Side-chain changes in a nanobody against a KTSC domain

The starting design is a 122-residue nanobody modelled against a KTSC domain-containing protein from Bacteroidota. Every structure and binding effect here is computed, not measured.

Target: MPSSVVLRINYHLELKALTVTFISGEIYLYENVPEKIYKEFKASVSKGNYLNRKIKKCYRAKKVL

Starting nanobody: QVQLVESGGGSAQPGGSLRLSCAVSGSGLRPLEIGWFRQAPGKQRELVARIDTERNETNYADSVKGRFTISRDNGWNTVYLQSNSLKPEDSAVYYCNVFGRNRRIRRLSAYWGQGTQVTVSS

The predicted pose of the binder on its target:
Amino acid sequence: MPSSVVLRINYHLELKALTVTFISGEIYLYENVPEKIYKEFKASVSKGNYLNRKIKKCYRAKKVL
Amino acid sequence: QVQLVESGGGSAQPGGSLRLSCAVSGSGLRPLEIGWFRQAPGKQRELVARIDTERNETNYADSVKGRFTISRDNGWNTVYLQSNSLKPEDSAVYYCNVFGRNRRIRRLSAYWGQGTQVTVSS
Repeated sequence: MPSSVVLRINYHLELKALTVTFISGEIYLYENVPEKIYKEFKASVSKGNYLNRKIKKCYRAKKVL
Repeated sequence: QVQLVESGGGSAQPGGSLRLSCAVSGSGLRPLEIGWFRQAPGKQRELVARIDTERNETNYADSVKGRFTISRDNGWNTVYLQSNSLKPEDSAVYYCNVFGRNRRIRRLSAYWGQGTQVTVSS
């Protein structure tokens, strides 16, 4: 199984930052993410699919943990 | 400044128990994820246990499920790892880790303790 299994997502409105926490323990930060995109991600059926198809394609990632 | 101080490490016999503590301090820090990682010689640092502070949800590495329990005080000033049924493969340096919002620098940041050694005799 990929280490990229999404455990949870959080959105930090003041910073316009999305954080994705993985079961592996890693946390990735995506900057400049509109709240609309977070809401779409949160509502998605597959967090892993949405992450790969949309978030990773459109926003820069920073591994913060 | 943010400080994480681990304690409770030491030596144990197989099947024994140790209780690790992590004191978390720092003006302006709002913890979001708090947990324990460990690193044995020659191995990569790995997640052991974590709590999400907003949902109070826990997750554990498969290798420790049913044996280790993460907990905390009401104020998130101290986080604990109750480590039961210890095995030699649990021997490692255990690190406390906090991922949180640092209001002083207005950033999301991760912080690590210095580590505490756990040694389970073979």

Numbering is sequential along each chain, not by an antibody scheme. Nanobody Glu33 (CDR1) and Asp52 (CDR2) form salt bridges with Arg8 on a target strand, while CDR3 lies over the target's strands, short helix and tail. Each candidate alters the best nanobody so far, called the reference, and is compared with it.

Q: Is the candidate with Glu33 to Gly and Leu108 to Val predicted to bind more strongly?

A: No, it appears to bind far more weakly, with no reliable placement on the target. Glycine removes the side chain that pairs with target Arg8 and hydrogen-bonds to target Thr21. Valine shortens a CDR3 leucine resting on target His12 and Leu15. Either loss could matter.

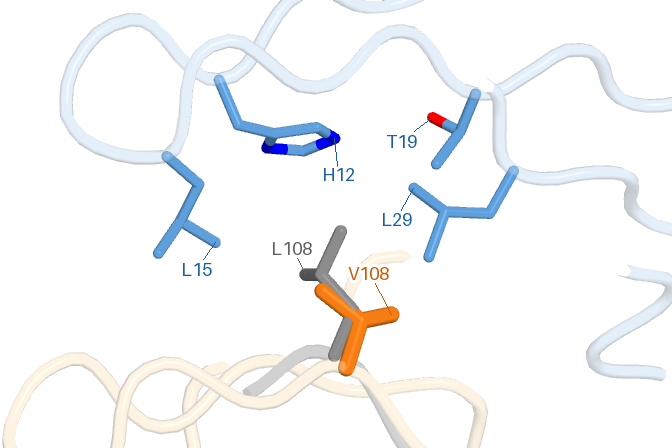
Leu108 to Val, overlaid on the earlier pose near target His12 and Leu15, with the old side chain gray, the new orange and target residues blue. Dashes in these pictures mark polar contacts in a single prediction; the text counts only contacts that most of the models share.

Q: Do Glu33 to His and Arg50 to Trp sacrifice predicted binding strength?

A: Yes, heavily, and no convincing complex forms. Histidine lacks the negative charge that suits target Arg8, and rigid tryptophan may be unable to copy the hydrogen bond from Arg50, in CDR2, to the target's Gly25 backbone.

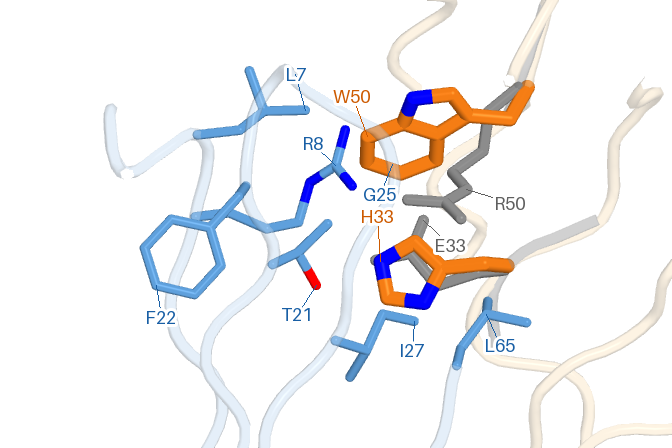
Glu33 to His and Arg50 to Trp, overlaid on the earlier pose near target Arg8, Thr21 and Gly25.

Q: Would Arg50 to Ser and Ala110 to Tyr alter modelled binding?

A: Yes, it becomes much weaker, with an uncertain pose. Serine is probably too short to reach target Gly25, and tyrosine may crowd the spot where CDR3's small Ala110 meets target Leu65.

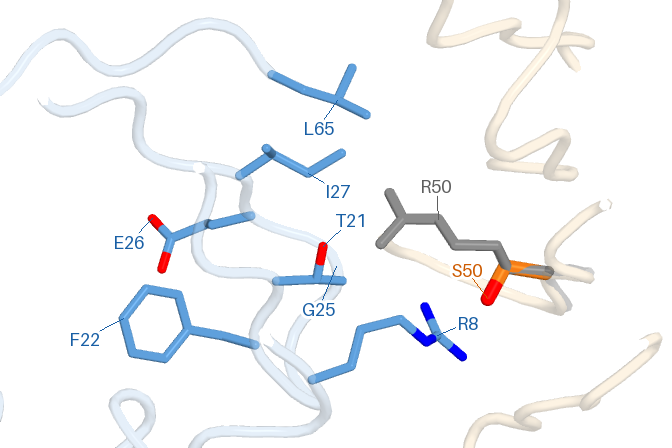
Arg50 to Ser, overlaid on the earlier pose near target Phe22 and Gly25.

Q: Are Asp52 to Leu and Glu57 to Gln expected to help or harm binding?

A: They harm it greatly, leaving no dependable pose. Asp52 pairs with target Arg8, which Glu57 only grazes. Removing both CDR2 acids may leave that positive charge poorly matched.

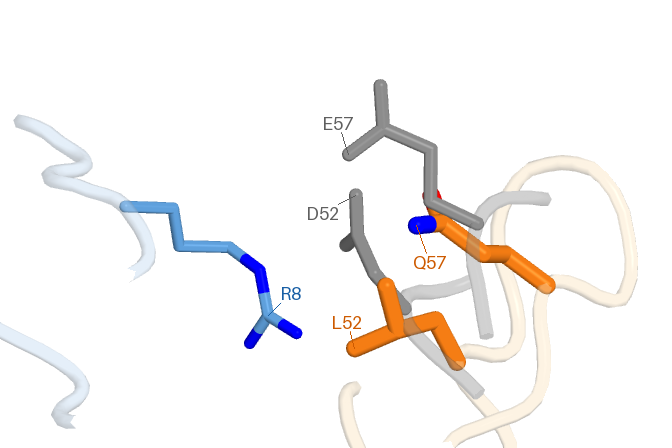
Asp52 to Leu and Glu57 to Gln, with target Arg8.

Q: Would Asn97 to Arg and Arg101 to Tyr be a predicted gain or loss?

A: A gain, and this becomes the reference. In CDR3, Asn97 lies against target Leu65, whereas the longer arginine hydrogen-bonds to the target's Gly25 backbone and lies along Ile27. Position 101 trades a salt bridge with target Glu14 for packing on neighbouring Leu15. Nanobody Arg50 gives up its Gly25 bond, and Glu33 its bonds to target Arg8 and Thr21, so the gain belongs to the pair and its rearrangements.

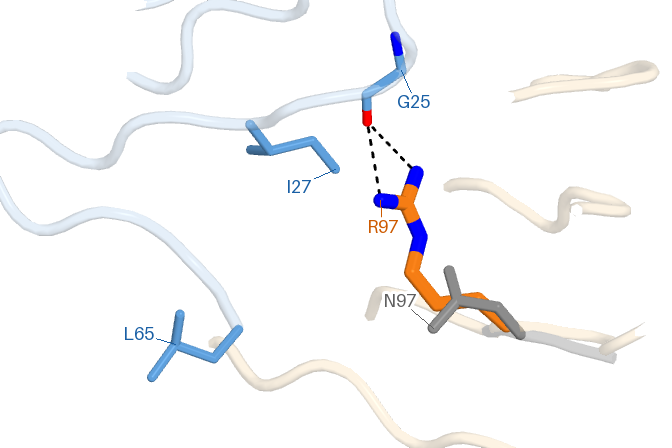
Asn97 to Arg, with target Gly25, Ile27 and Leu65.

Q: Do Glu33 to Arg and Leu108 to Asp improve computed binding?

A: No, it is far worse, with no settled pose. Glu33 now only brushes target Thr21 and Ile27, but arginine there could repel target Arg8. Aspartate puts charge where leucine covers target His12 and greasy Leu15.

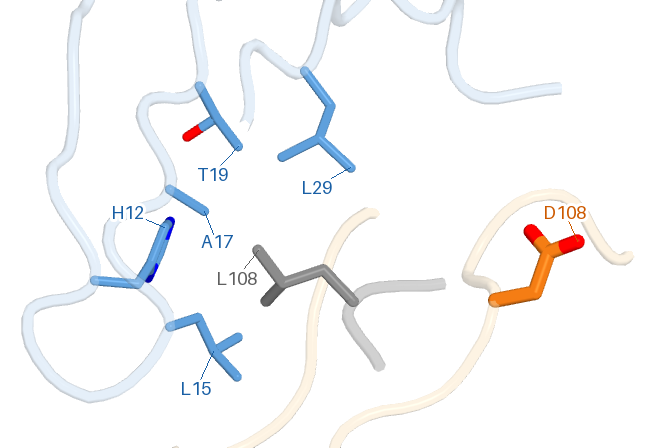
Leu108 to Asp, overlaid on the earlier pose near target His12 and Leu15.

Q: Is the candidate with Glu57 to Tyr and Phe99 to Trp predicted to bind more strongly?

A: No, far more weakly, and its placement is unreliable. Tyrosine cannot keep the salt bridge Glu57 makes with target Arg8 in this reference. Tryptophan may be too bulky where CDR3's Phe99 sits against target Thr19, Ile27 and Val64.

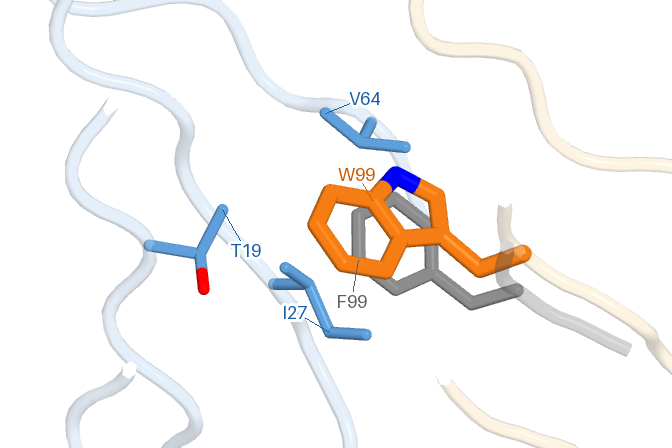
Phe99 to Trp, with target Thr19, Ile27 and Val64.

Q: Do Arg97 to Phe and Ala110 to Met sacrifice predicted strength?

A: Yes, a great deal. The nanobody adopts a different pose, with both new side chains on target Leu15. Ala110 only skims the target's tail, but Arg97 bonds to target Gly25, which phenylalanine's ring cannot do. Losing that anchor may contribute to the move.

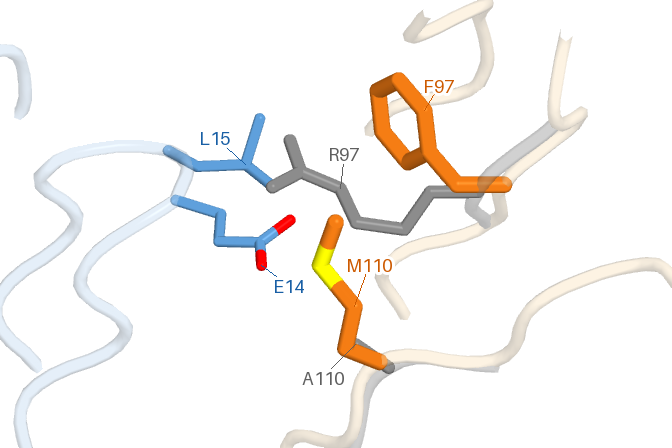
Arg97 to Phe and Ala110 to Met, with the old binder overlaid on the new pose near target Glu14 and Leu15.

Q: Would Phe99 to Tyr alter modelled binding?

A: No, it is essentially the same, so the reference stays. The ring keeps its packing on target Thr19, Ile27 and Val64, and the hydroxyl bonds to Thr19. Nanobody Leu108 also meets target Leu29. The new bond may merely repay the cost of taking the hydroxyl out of water.

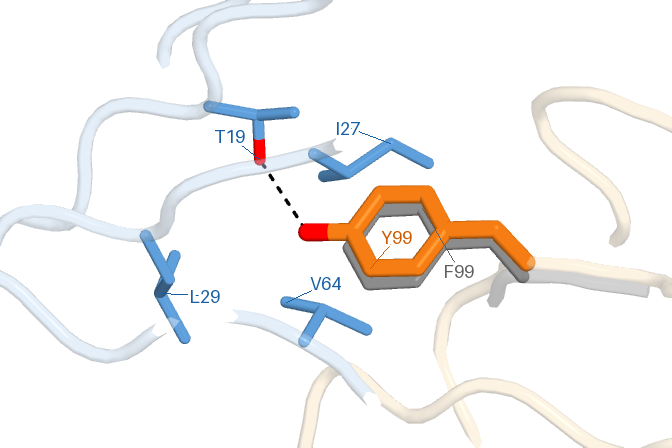
Phe99 to Tyr, with target Thr19, Ile27, Leu29 and Val64.

Q: Is Arg55 to Asp expected to help or harm binding?

A: It helps, and is carried forward. Arg55, in CDR2, presses a positive charge against target Arg8, while aspartate forms a salt bridge there. Turning repulsion into attraction probably explains the gain. Nanobody Leu32 also reaches target His12, and Asp52 bonds to target Asn10.

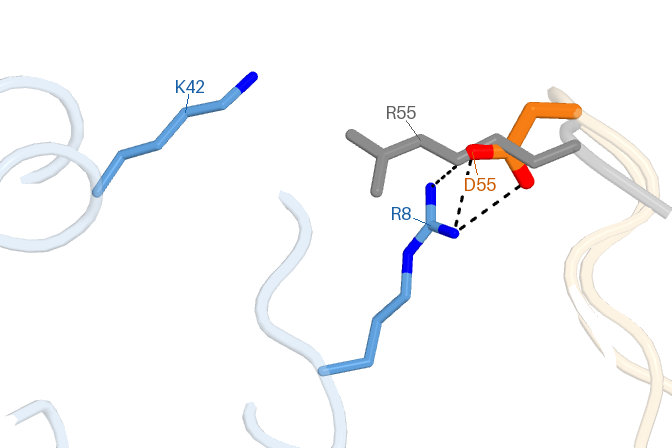
Arg55 to Asp, with target Arg8 and Lys42.

Q: Would Asp52 to Phe and Phe99 to Tyr be a predicted gain or loss?

A: A gain, and both enter the reference. Position 52 gives up its bonds to target Arg8 and Asn10 to lay a ring across Leu7, Arg8 and Thr21, perhaps affordable with Asp55 now supplying charge. Tyr99 again bonds to target Thr19. Nanobody Arg50 bonds to the backbone of target Phe22 and Ile23, while Leu32 and Leu108 leave target His12. Tyr99's earlier neutrality points toward Phe52, but that ring is never tested alone.

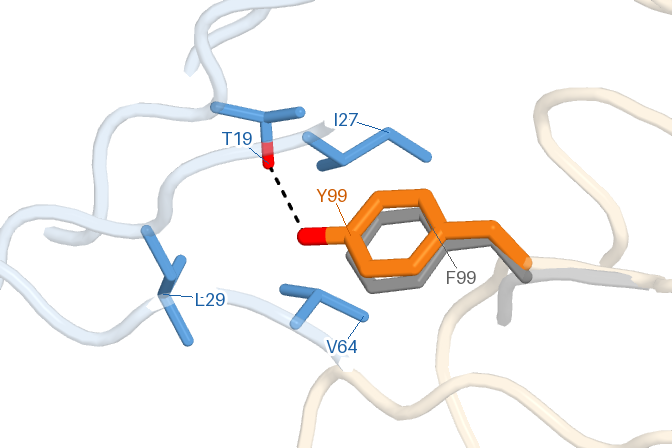
Phe99 to Tyr, with target Thr19, Ile27, Leu29 and Val64.

Q: Do Glu57 to Asp and Tyr99 to Asp improve computed binding?

A: No, it drops sharply, with no credible pose. The shorter acid at 57 may strain to reach target Arg8, and aspartate at 99 replaces a ring with a charge beside nonpolar target Ile27 and Val64.

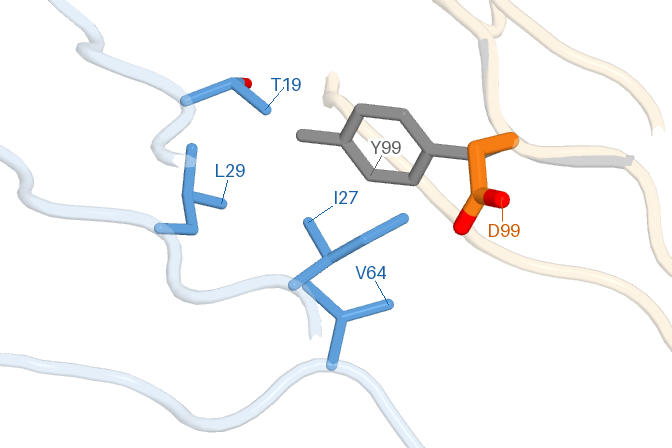
Tyr99 to Asp, overlaid on the earlier pose near target Thr19, Ile27 and Val64.

Q: Is the Tyr99 to Met candidate predicted to bind more strongly?

A: No, far more weakly, and the pose becomes uncertain. Methionine is hydrophobic but offers no flat ring to target Thr19, Ile27 and Val64. Since phenylalanine does about as well as tyrosine, the missing ring is a likelier cause than the missing hydroxyl.

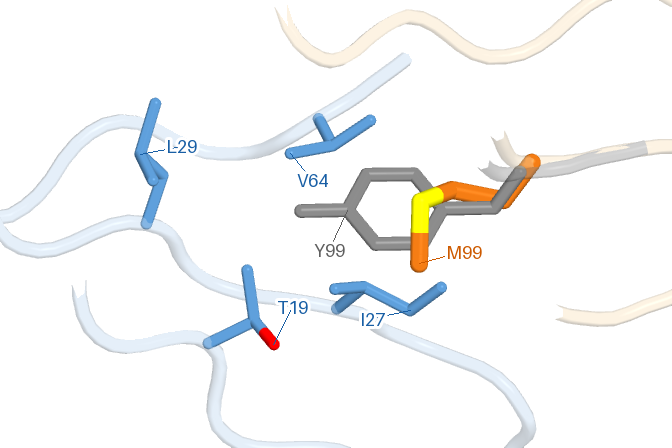
Tyr99 to Met, with target Thr19, Ile27 and Val64.

Q: Do Asp55 to Thr and Asn59 to Arg sacrifice predicted strength?

A: Yes, severely, leaving no trustworthy pose. Threonine forfeits the salt bridge with target Arg8. Asn59, in CDR2, only brushes target Leu7 and Ile23, where arginine may add unwelcome bulk and charge.

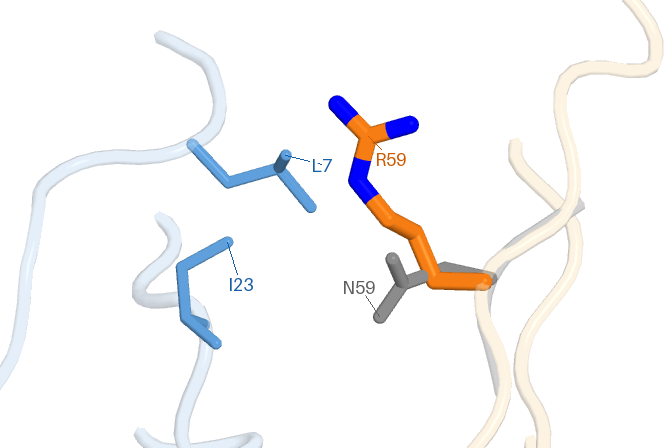
Asn59 to Arg, overlaid on the earlier pose near target Leu7 and Ile23.

Q: Would Tyr99 to Trp and Tyr101 to Trp alter modelled binding?

A: Yes, it is much weaker, with no clear placement. Tyr99 bonds to target Thr19, and Tyr101 rests on target His12 and Leu15. Larger rings may not fit, although tryptophan at either position is only seen alongside another change.

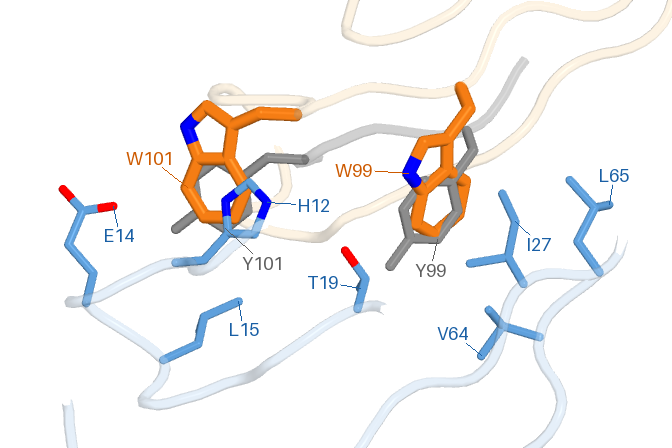
Tyr99 to Trp and Tyr101 to Trp, with target His12, Leu15, Thr19 and Ile27.

Q: Are Glu33 to Thr and Tyr101 to Leu expected to help or harm binding?

A: They harm it. Glu33 hydrogen-bonds to target Thr21 in this reference, whereas threonine only skims Ile27. Leucine grazes target Glu14 and Leu15 instead of covering His12 and Leu15. Nanobody Leu108 regains target His12, apparently without making up the difference.

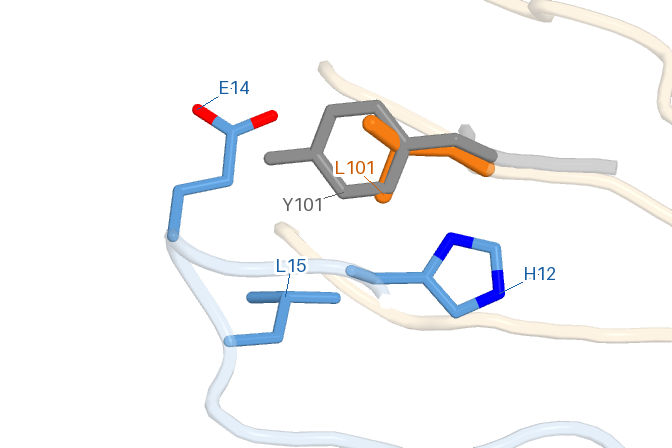
Tyr101 to Leu, with target His12, Glu14 and Leu15.

The best design overall carries Asp52 to Phe, Arg55 to Asp, Asn97 to Arg, Phe99 to Tyr and Arg101 to Tyr. It is predicted to bind far better than the start, with a confidently modelled interface.

Final nanobody: QVQLVESGGGSAQPGGSLRLSCAVSGSGLRPLEIGWFRQAPGKQRELVARIFTEDNETNYADSVKGRFTISRDNGWNTVYLQSNSLKPEDSAVYYCRVYGYNRRIRRLSAYWGQGTQVTVSS

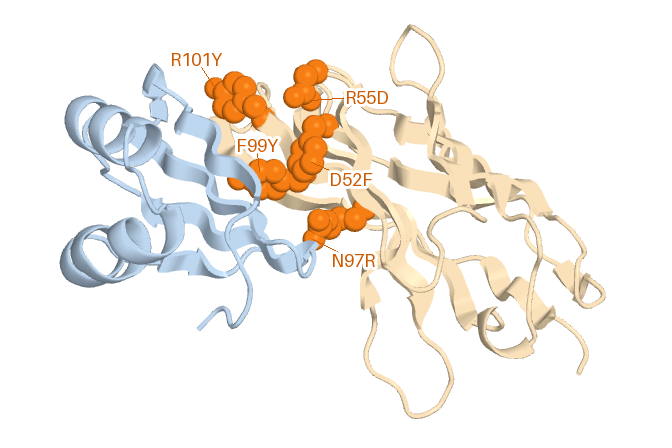
The final complex, with the target pale blue, the binder pale orange and side chains that differ from the start as orange spheres.

The predictions favor acids around target Arg8, supplied by nanobody Glu54, Asp55 and Glu57, with Phe52 packed alongside. They favor phenylalanine or tyrosine at 99 over target Thr19, Ile27 and Val64, and Tyr101 and Leu108 against target Leu15. Long hydrogen-bond donors, Arg50 and Arg97, suit the exposed target backbone from Phe22 to Gly25. Glu33 bonds to target Thr21, while framework Leu47 covers target Ser24 and Gly25 and framework Trp112 holds target Leu65.

The predictions most clearly disfavor arginine at 55 and methionine at 99. On the weaker evidence of paired changes, they also discourage tryptophan at 99, charge at 99 or 108, and replacing Glu33, Arg50, Glu57 or Arg97.